A minibinder on the Maribacter receiver domain: what each substitution does at the interface

The target is a response regulator receiver domain-containing protein from Maribacter, and the sequence shown may be one domain of it. Receiver domains act in bacterial signalling, where they typically take up a phosphoryl group on an aspartate. The binder is a 92-residue minibinder.

Target sequence: MKVDTVCIIDDDPICVYGTKILLNHNNFVSANILVYEDGYEALNNLTSLLKSGQRMPDIILLDLNMPVMNGWEFLDKFQKLTFRNKPQVFIVSSHFDQSEIKKGRSYELVRDFISKPLIAKNLNDIIAMSKVAV

Starting design: MKEREKILLKKGLTEEEIEELYEEFVSLAEEKSGLDDRNELEIYFDFGVVFAEEGVPEKSAKKYMKKMPGVNDELLEVFLKGYRFLVKLLSQ

The two are predicted to dock like this:
Amino acid sequence: MKVDTVCIIDDDPICVYGTKILLNHNNFVSANILVYEDGYEALNNLTSLLKSGQRMPDIILLDLNMPVMNGWEFLDKFQKLTFRNKPQVFIVSSHFDQSEIKKGRSYELVRDFISKPLIAKNLNDIIAMSKVAV
Amino acid sequence: MKEREKILLKKGLTEEEIEELYEEFVSLAEEKSGLDDRNELEIYFDFGVVFAEEGVPEKSAKKYMKKMPGVNDELLEVFLKGYRFLVKLLSQ
């Protein structure tokens, strides 16, 4: 069974390219990868998908440190939306401490934290997690 | 379709040429590493092609790749082969 759509929200193009490579090498991900470079762009586009009745991404890979709207600000607004299919958020960051982990766990949509750089094992774990009912 | 394949097709290589290039680099990596897992070798090769296509300077790309858990000199060589091949293609 394949994950239909993965959304990458990250302002670092090197991280985005690396994540795309990993996704393209994974047989459980279909062809749909969405990329947004900050929380504001992501929020506007994902809200537009929701309002038009289009399917939300199954998995969101979310960076915390972005310009314009950071990952926390994105989560604060995004979590208030009502979803037909709930996206599963995985926070991907170079560094996070216990207070950030605790904060992230307070968001219903957030499933886990993953350290950068993302590796193939992380993606396999994310996909396995995504198949388990929330 | 792999991201490298999209890039190389856009740059004018045929599907056959792309497959031949990939097989050459994978064979080199298998010889050097003794690895049975071609997926990991392919990932490193594709990092090279994609980073070069996006214009990431080699020094910056190599610095990022050195942070990858499990990276070694053979995997970095596979990355550099993919990178430098595309740089050569772009210089034509």

Structures and outcomes here are computed, not measured: each binding verdict reflects how a structure prediction model scores the interface, and whether any design really binds is unknown.

In the starting model, the binder's helix 3 covers a target helix running from Ile14 to His25. Binder Phe47 lies on target Gly18 and Ile21, Val50 on Ile21, and Phe51 on Ile14 and Tyr17. Polar contacts flank this greasy strip: binder Glu54 hydrogen-bonds to target Tyr17, Asp46 to His25, and Glu3, from helix 1, to Asn24. Binder Lys2, Glu42 and Ile43 also rest on His25. At the other end, binder Tyr64, Lys67, Met68 and Pro69 cover the target loop Pro117 to Ile119, and Tyr64 reaches Ile14 and Cys15 too. Val56 sits against Ile14 and Tyr17. Each mutant below is compared with the parent, the best design so far; this starting design is the first parent.

The first mutant combines Glu42→Ser and Tyr64→Leu. Glu42 rests on target His25, while Tyr64, on helix 4, covers Ile14, Cys15 and Pro117. Against the target, the double mutant is predicted to perform far worse than the parent, which stays. The model finds no placement it trusts, so there are no new contacts to read. Leucine lacks tyrosine's aromatic ring and serine is smaller than glutamate, so lost coverage is a plausible cause, but the two effects can't be separated.

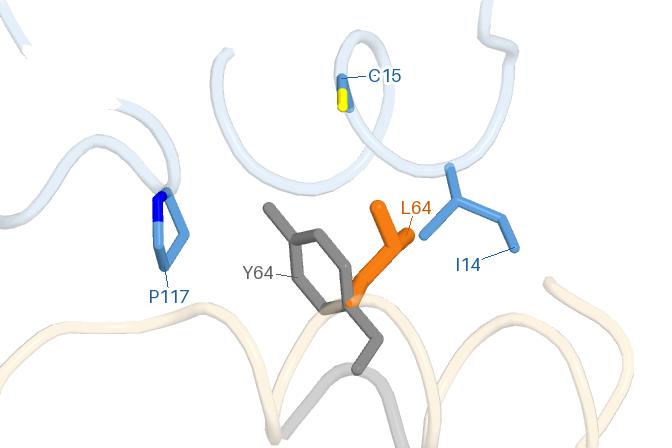
Close-up of Tyr64→Leu, laid onto the earlier design's pose, with the old side chain gray, the new one orange and target Ile14, Cys15 and Pro117 blue. Only one of the repeated predictions is pictured each time, with dashes for its possible hydrogen bonds; the text goes by what most predictions agree on, which may be fewer bonds.

Next comes Phe47→Ile alone, in the middle of helix 3, where the phenylalanine lies on target Gly18 and Ile21. It is through this one substitution that the binder is modified, and its predicted affinity for the target falls steeply. The parent is kept. The mutant has no reliable modelled pose. Isoleucine is still greasy but smaller and not aromatic, so it probably fills this spot less well.

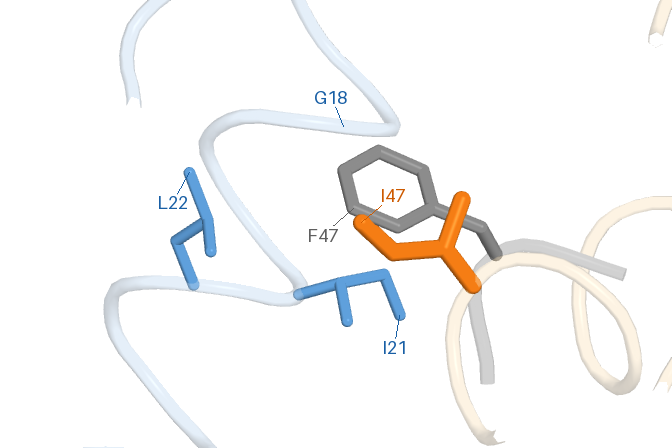
Close-up of Phe47→Ile, with target Gly18, Ile21 and Leu22.

The third mutant pairs Tyr64→Leu with Met68→Ser. Tyr64 covers target Ile14, Cys15 and Pro117; Met68, in the loop after helix 4, rests on Pro117 and Ile119. Under this pair, the interface with the target is expected to become far weaker, and the parent stands. No docked arrangement emerges with confidence. Both changes remove bulk near Pro117, and serine also puts a small polar group where a greasy one was, which may explain the loss.

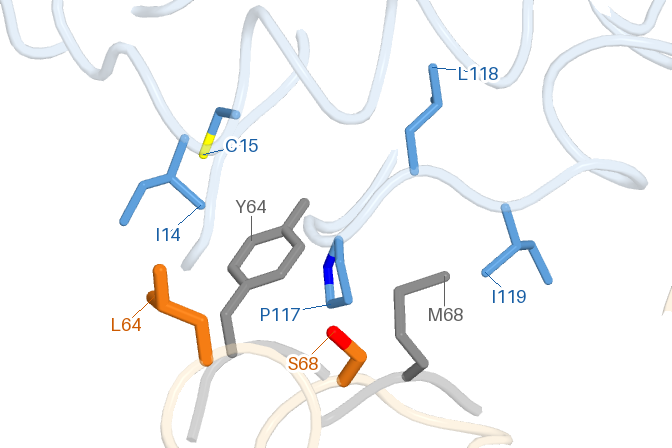
Close-up of Tyr64→Leu and Met68→Ser, laid onto the earlier design's pose, with target Ile14, Cys15, Pro117, Leu118 and Ile119.

Lys2→Ala and Val50→Gln come together next. Lys2 rests on target His25 from the binder's N-terminal loop, and Val50 sits on Ile21 from helix 3. Judged against the parent, the pair confers much diminished predicted binding to the target, so neither is carried forward. The model can't settle the complex. Glutamine is polar where valine meets a greasy isoleucine, a likely part of the problem, though the shortened Lys2 may contribute.

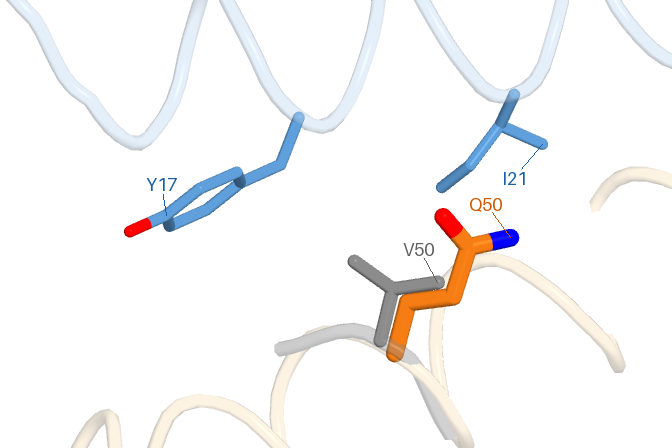
Close-up of Val50→Gln, laid onto the earlier design's pose, with target Tyr17 and Ile21.

Another helix 3 pair is Asn39→Glu with Ile43→Val. Asn39 only grazes target His25, whereas Ile43 lies against it. Binding-wise, the double mutant is predicted to be severely impaired, and the parent remains. Its pose is too uncertain to give contacts. Valine is slightly smaller than isoleucine and glutamate adds a negative charge, but such modest changes don't obviously account for so large a drop.

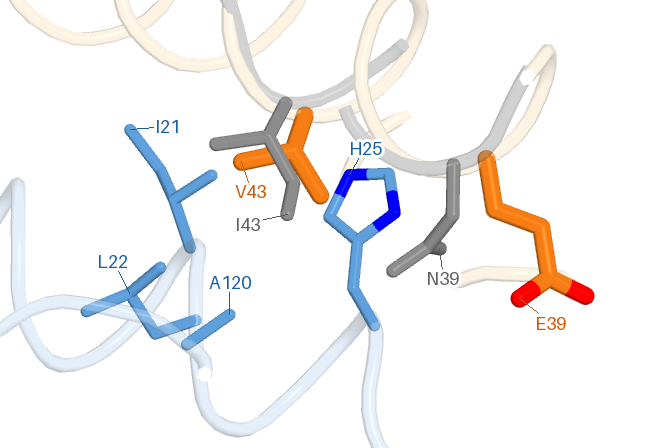
Close-up of Ile43→Val and Asn39→Glu, laid onto the earlier design's pose, with target Ile21, Leu22, His25 and Ala120.

A triple mutant follows: Lys2→Arg, Glu54→Lys and Tyr64→Asp. Lys2 touches target His25, Glu54 hydrogen-bonds to Tyr17 and lies on it, and Tyr64 covers Ile14, Cys15 and Pro117. Relative to the parent, the three together greatly weaken the predicted association with the target, and none is kept. No trustworthy pose results. Replacing an aromatic ring with a small charged group at 64 is the harshest change on paper, but the triple alone doesn't assign blame.

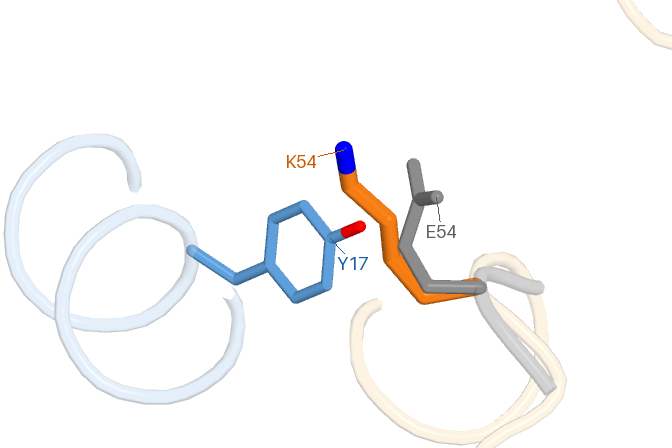
Close-up of Glu54→Lys, laid onto the earlier design's pose, with target Tyr17.

Val50→Ser and Met68→Glu are then combined. Val50 sits on target Ile21, and Met68 on Pro117 and Ile119. Against the target, this form is predicted to perform far worse than the parent, which is retained. The model again offers no dependable complex. Both substitutions put polar groups against greasy target residues, one of them charged, and burying such groups without a partner is usually costly.

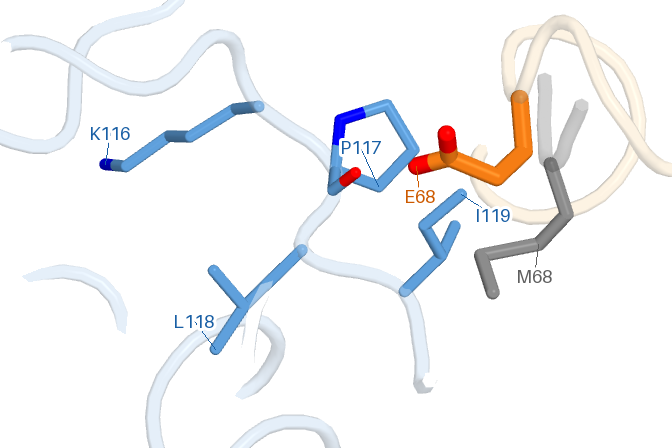
Close-up of Met68→Glu, laid onto the earlier design's pose, with target Lys116, Pro117, Leu118 and Ile119.

The next mutant alters three acidic residues: Glu3→Arg, Asp46→Lys and Glu54→Asp. In the parent, each hydrogen-bonds to the target: Glu3 to Asn24, Asp46 to His25 and Glu54 to Tyr17. It is through these three that the binder is modified, and its predicted affinity for the target drops sharply; the parent is unchanged. No interface is modelled with confidence. Two charges are reversed and one side chain is shortened, so several polar contacts may be lost at once, with no way to rank them.

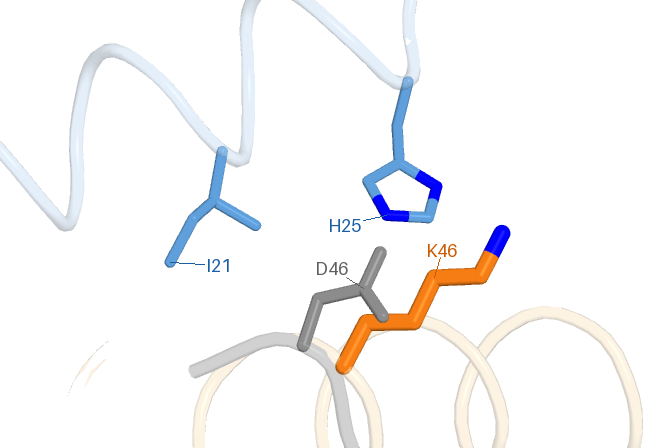
Close-up of Asp46→Lys, laid onto the earlier design's pose, with target Ile21 and His25.

Met1→Ser is tested alone. Met1 sits at the very start of the binder and just brushes target Asn24. Under this substitution, the interface with the target is predicted to become far weaker, and the parent stays. No firm pose is available for the mutant. Such a slight contact doesn't explain so large an effect, and the cause remains open.

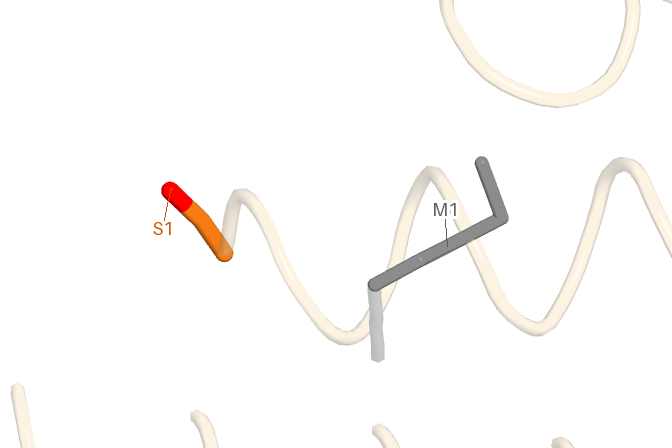
Close-up of Met1→Ser, laid onto the earlier design's pose; no target residue is close enough to be drawn.

Glu54→Lys now appears by itself. Glu54 both hydrogen-bonds to target Tyr17 and lies against it. Judged against the parent, this substitution confers much improved predicted binding to the target, and it becomes part of the new parent. Lys54 still rests on Tyr17, but without the hydrogen bond. The contacts don't show why this is better; a positive charge in place of a negative one may simply suit the surroundings. The result also suggests that the earlier triple fails because of Lys2→Arg, Tyr64→Asp or the combination, not Glu54→Lys on its own.

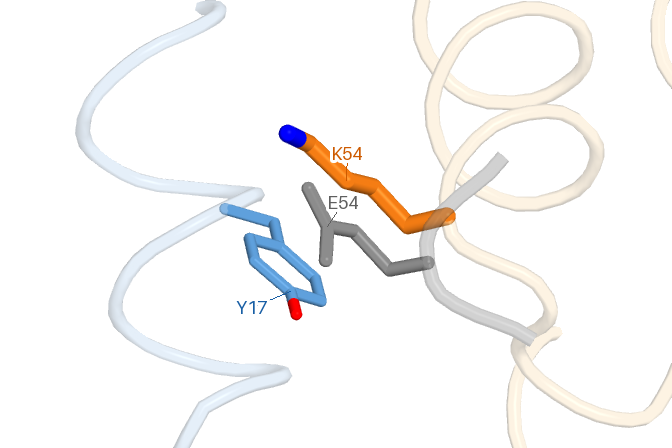
Close-up of Glu54→Lys, with target Tyr17.

On this parent, Glu3→Asp, Asn39→Gln and Phe51→Leu are made together. Glu3 now rests on target Asn24, Asn39 grazes His25, and Phe51 covers Ile14, Tyr17 and Gly18. Binding-wise, the triple mutant is predicted to be impaired, plainly though not drastically, and the parent is kept. Asp3 hydrogen-bonds to Asn24, Gln39 hydrogen-bonds to the backbone of His25, and Ile43 gains Leu22. Leu51, however, keeps only Tyr17. The new polar contacts seemingly don't make up for the lost aromatic coverage.

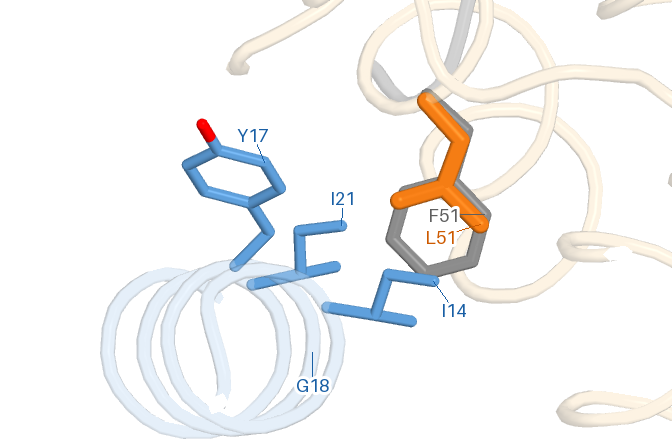
Close-up of Phe51→Leu, with target Ile14, Tyr17, Gly18 and Ile21.

Tyr22→Leu, on helix 2, and Val71→Met, in a loop, sit away from the interface, and neither original residue holds a steady target contact. Relative to the parent, the pair strengthens the predicted association with the target, and both substitutions are carried forward. The new residues don't touch the target either. Nearby, Lys2 regains His25, while Glu3 loses Asn24 and Glu42 loses His25. These contacts don't explain the gain; an effect through the binder's own packing is possible.

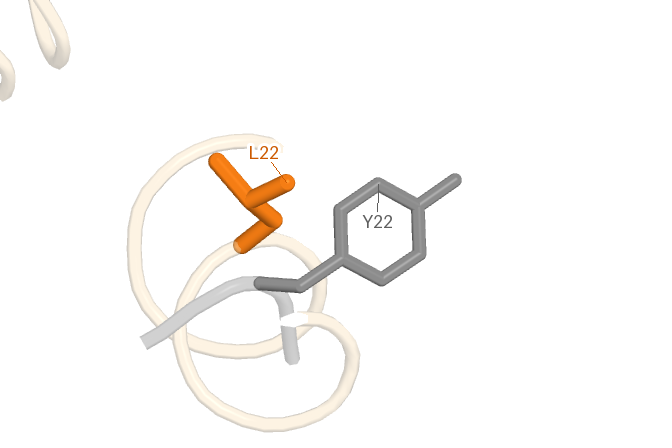
Close-up of Tyr22→Leu, with the old binder laid onto the new pose; no target residue is close enough to be drawn.

The next mutant carries Leu22→Tyr, Lys54→Glu and Leu86→Phe, the first two restoring the starting residues. Lys54 lies on target Tyr17; Leu22 and Leu86 have no steady target contact. Against the target, the triple is predicted to perform far worse than the parent, which remains. Glu54 still lies on Tyr17, and Glu42 regains His25, so the contacts look nearly intact. The loss agrees with the benefit of Lys54 seen alone, although the other two changes may add to it.

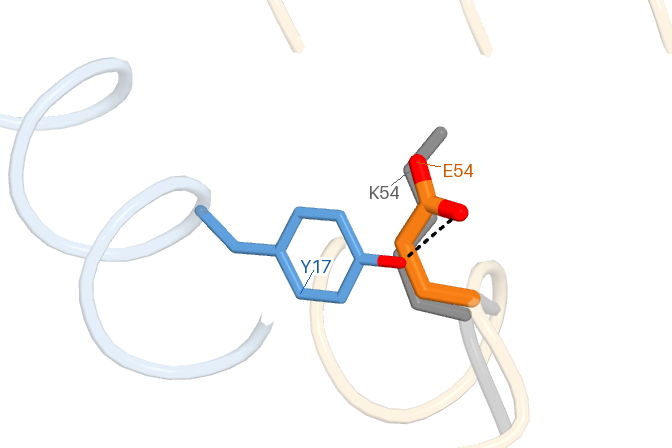
Close-up of Lys54→Glu, with target Tyr17.

Glu3→Leu and Asn39→Ser follow. In the current parent, Glu3 only skims target Asn24 and Asn39 only skims His25. It is through this pair that the binder is modified, and its predicted affinity for the target falls a long way, leaving the parent in place. The mutant has no confident modelled position. Leucine can't form the side-chain hydrogen bonds that glutamate can near the polar Asn24, but contacts this light explain little of the drop.

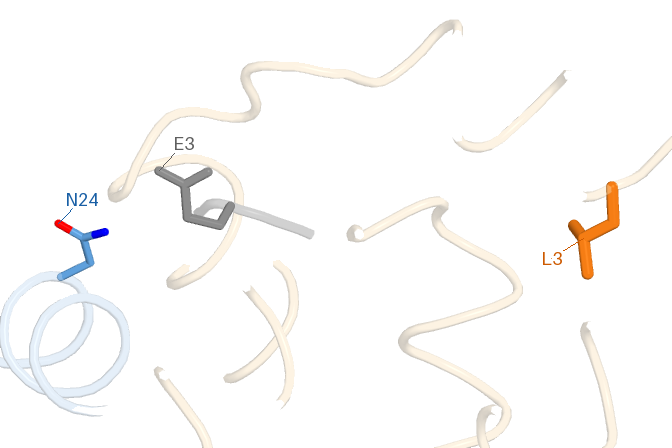
Close-up of Glu3→Leu, laid onto the earlier design's pose, with target Asn24.

Three substitutions come next: Arg4→Tyr, Phe47→Met and Leu80→Lys. Arg4 brushes target His25, Phe47 lies on Gly18, Ile21 and Leu22, and Leu80 has no steady target contact. Under this combination, the interface with the target is predicted to become stronger, and all three enter the parent. Met47 keeps all three of Phe47's contacts; Tyr4 and Lys80 make no steady ones. Glu42 gains His25, Asp46 gains Ile21 and Tyr64 gains Gly18. Methionine is long, flexible and greasy, which plausibly lets it replace phenylalanine here, but the gain belongs to the trio.

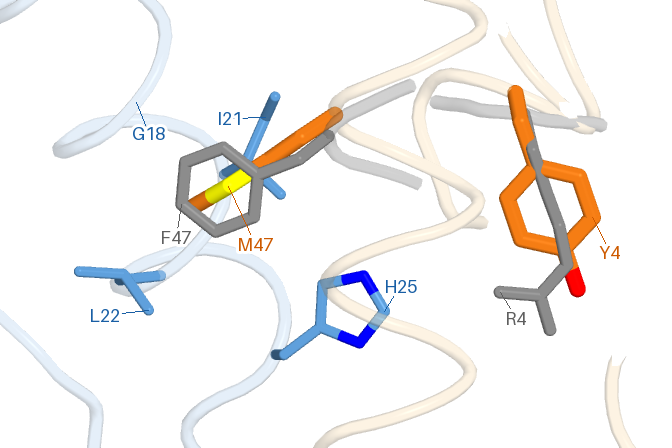
Close-up of Phe47→Met and Arg4→Tyr, with target Gly18, Ile21, Leu22 and His25.

Glu40→Leu and Met68→Tyr form the following pair. Glu40 has no steady target contact, while Met68 rests on Pro117 and Ile119. Judged against the parent, the pair confers far poorer predicted binding to the target, and the parent is retained. The binder takes up a different pose: Tyr68 now lies on Gly18, Ile21 and Leu22, and Leu40 grazes Asn24. The bulkier aromatic ring may not suit the spot methionine fills, though Glu40→Leu could also play a part.

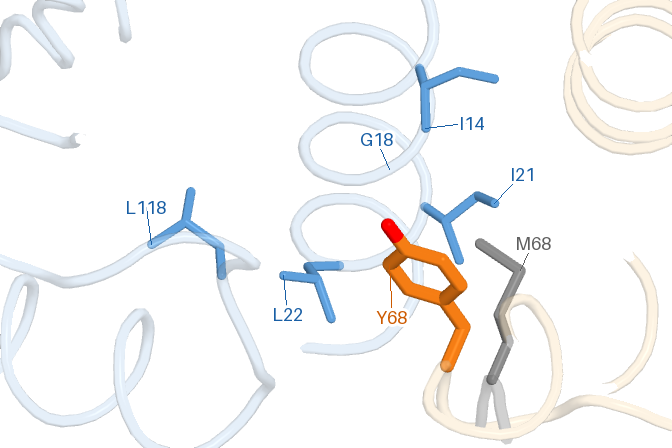
Close-up of Met68→Tyr, with the old binder laid onto the new pose and target Ile14, Gly18, Ile21, Leu22 and Leu118.

Helix 5 takes three substitutions at once: Leu75→Met, Phe79→Trp and Leu90→Phe. None of the original residues has a steady target contact. Binding-wise, the triple mutant is predicted to be about unchanged, so the parent stays as it is. The new residues don't reach the target either. All three swaps keep greasy side chains, which fits a near-neutral result.

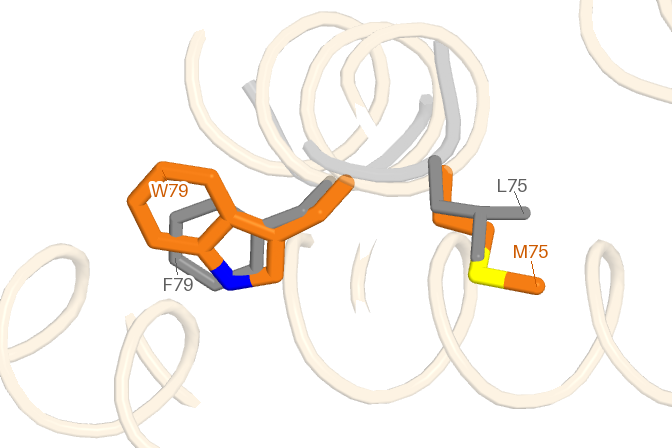
Close-up of Leu75→Met and Phe79→Trp; no target residue is close enough to be drawn.

Met47→Gln is paired with Met68→Ile. Met47 lies on target Gly18, Ile21 and Leu22, and Met68 on Pro117 and Ile119. Relative to the parent, the pair greatly weakens the predicted association with the target, and neither is adopted. Gln47 only skims Tyr17, Gly18 and Ile21. Ile68 keeps Pro117 but loses Ile119, as does neighbouring Pro69. A polar side chain at 47 and a shorter one at 68 both plausibly reduce greasy contact.

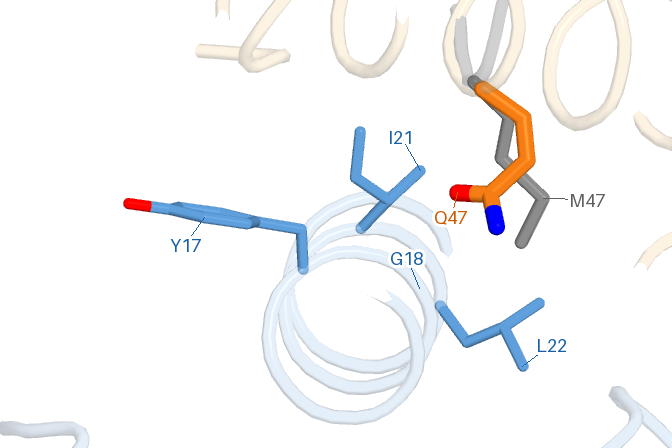
Close-up of Met47→Gln, with target Tyr17, Gly18, Ile21 and Leu22.

The best design overall is therefore the mutant that brings in Arg4→Tyr, Phe47→Met and Leu80→Lys, on top of Glu54→Lys, Tyr22→Leu and Val71→Met. It is predicted to bind far better than the starting design, with a confidently modelled interface.

Final design: MKEYEKILLKKGLTEEEIEELLEEFVSLAEEKSGLDDRNELEIYFDMGVVFAEKGVPEKSAKKYMKKMPGMNDELLEVFKKGYRFLVKLLSQ

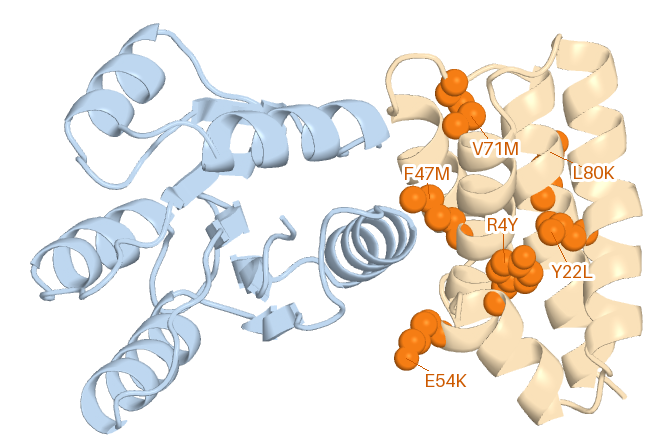
The whole final complex, with the target pale blue, the binder pale orange and the side chains that differ from the start as orange spheres.

What this target wants, as far as the predictions favor anything, is a greasy strip along binder helix 3, facing target Ile14 to Leu22. Position 47 needs a large, nonpolar side chain: phenylalanine and methionine both serve, isoleucine alone fails badly, and glutamine fails in company. Position 50 favors valine, since both polar replacements fall in failing pairs. Position 51 favors phenylalanine, with leucine known only from a weaker triple.

The second patch is target Pro117 to Ile119. Tyrosine at 64 and methionine at 68 cover it in every improved design. Leucine or aspartate at 64, and serine, glutamate, tyrosine or isoleucine at 68, all accompany large predicted losses, though always alongside other substitutions.

Position 54, beside target Tyr17, has the clearest lesson: lysine is favored over glutamate, even at the cost of a hydrogen bond. Around target Asn24 and His25, the safer course is to keep Lys2, Glu3, Asn39, Glu42, Ile43 and Asp46, because every mutant altering them loses predicted binding, but no single one is proven essential. Met1 is also best left alone, for reasons the contacts don't reveal. Away from the interface, the predictions leave more room: Leu22 with Met71 accompanies a gain, and greasy swaps on helix 5 change little. Above all, the predictions advise against polar or undersized side chains facing the target's greasy residues, and against judging a substitution by its count of hydrogen bonds alone.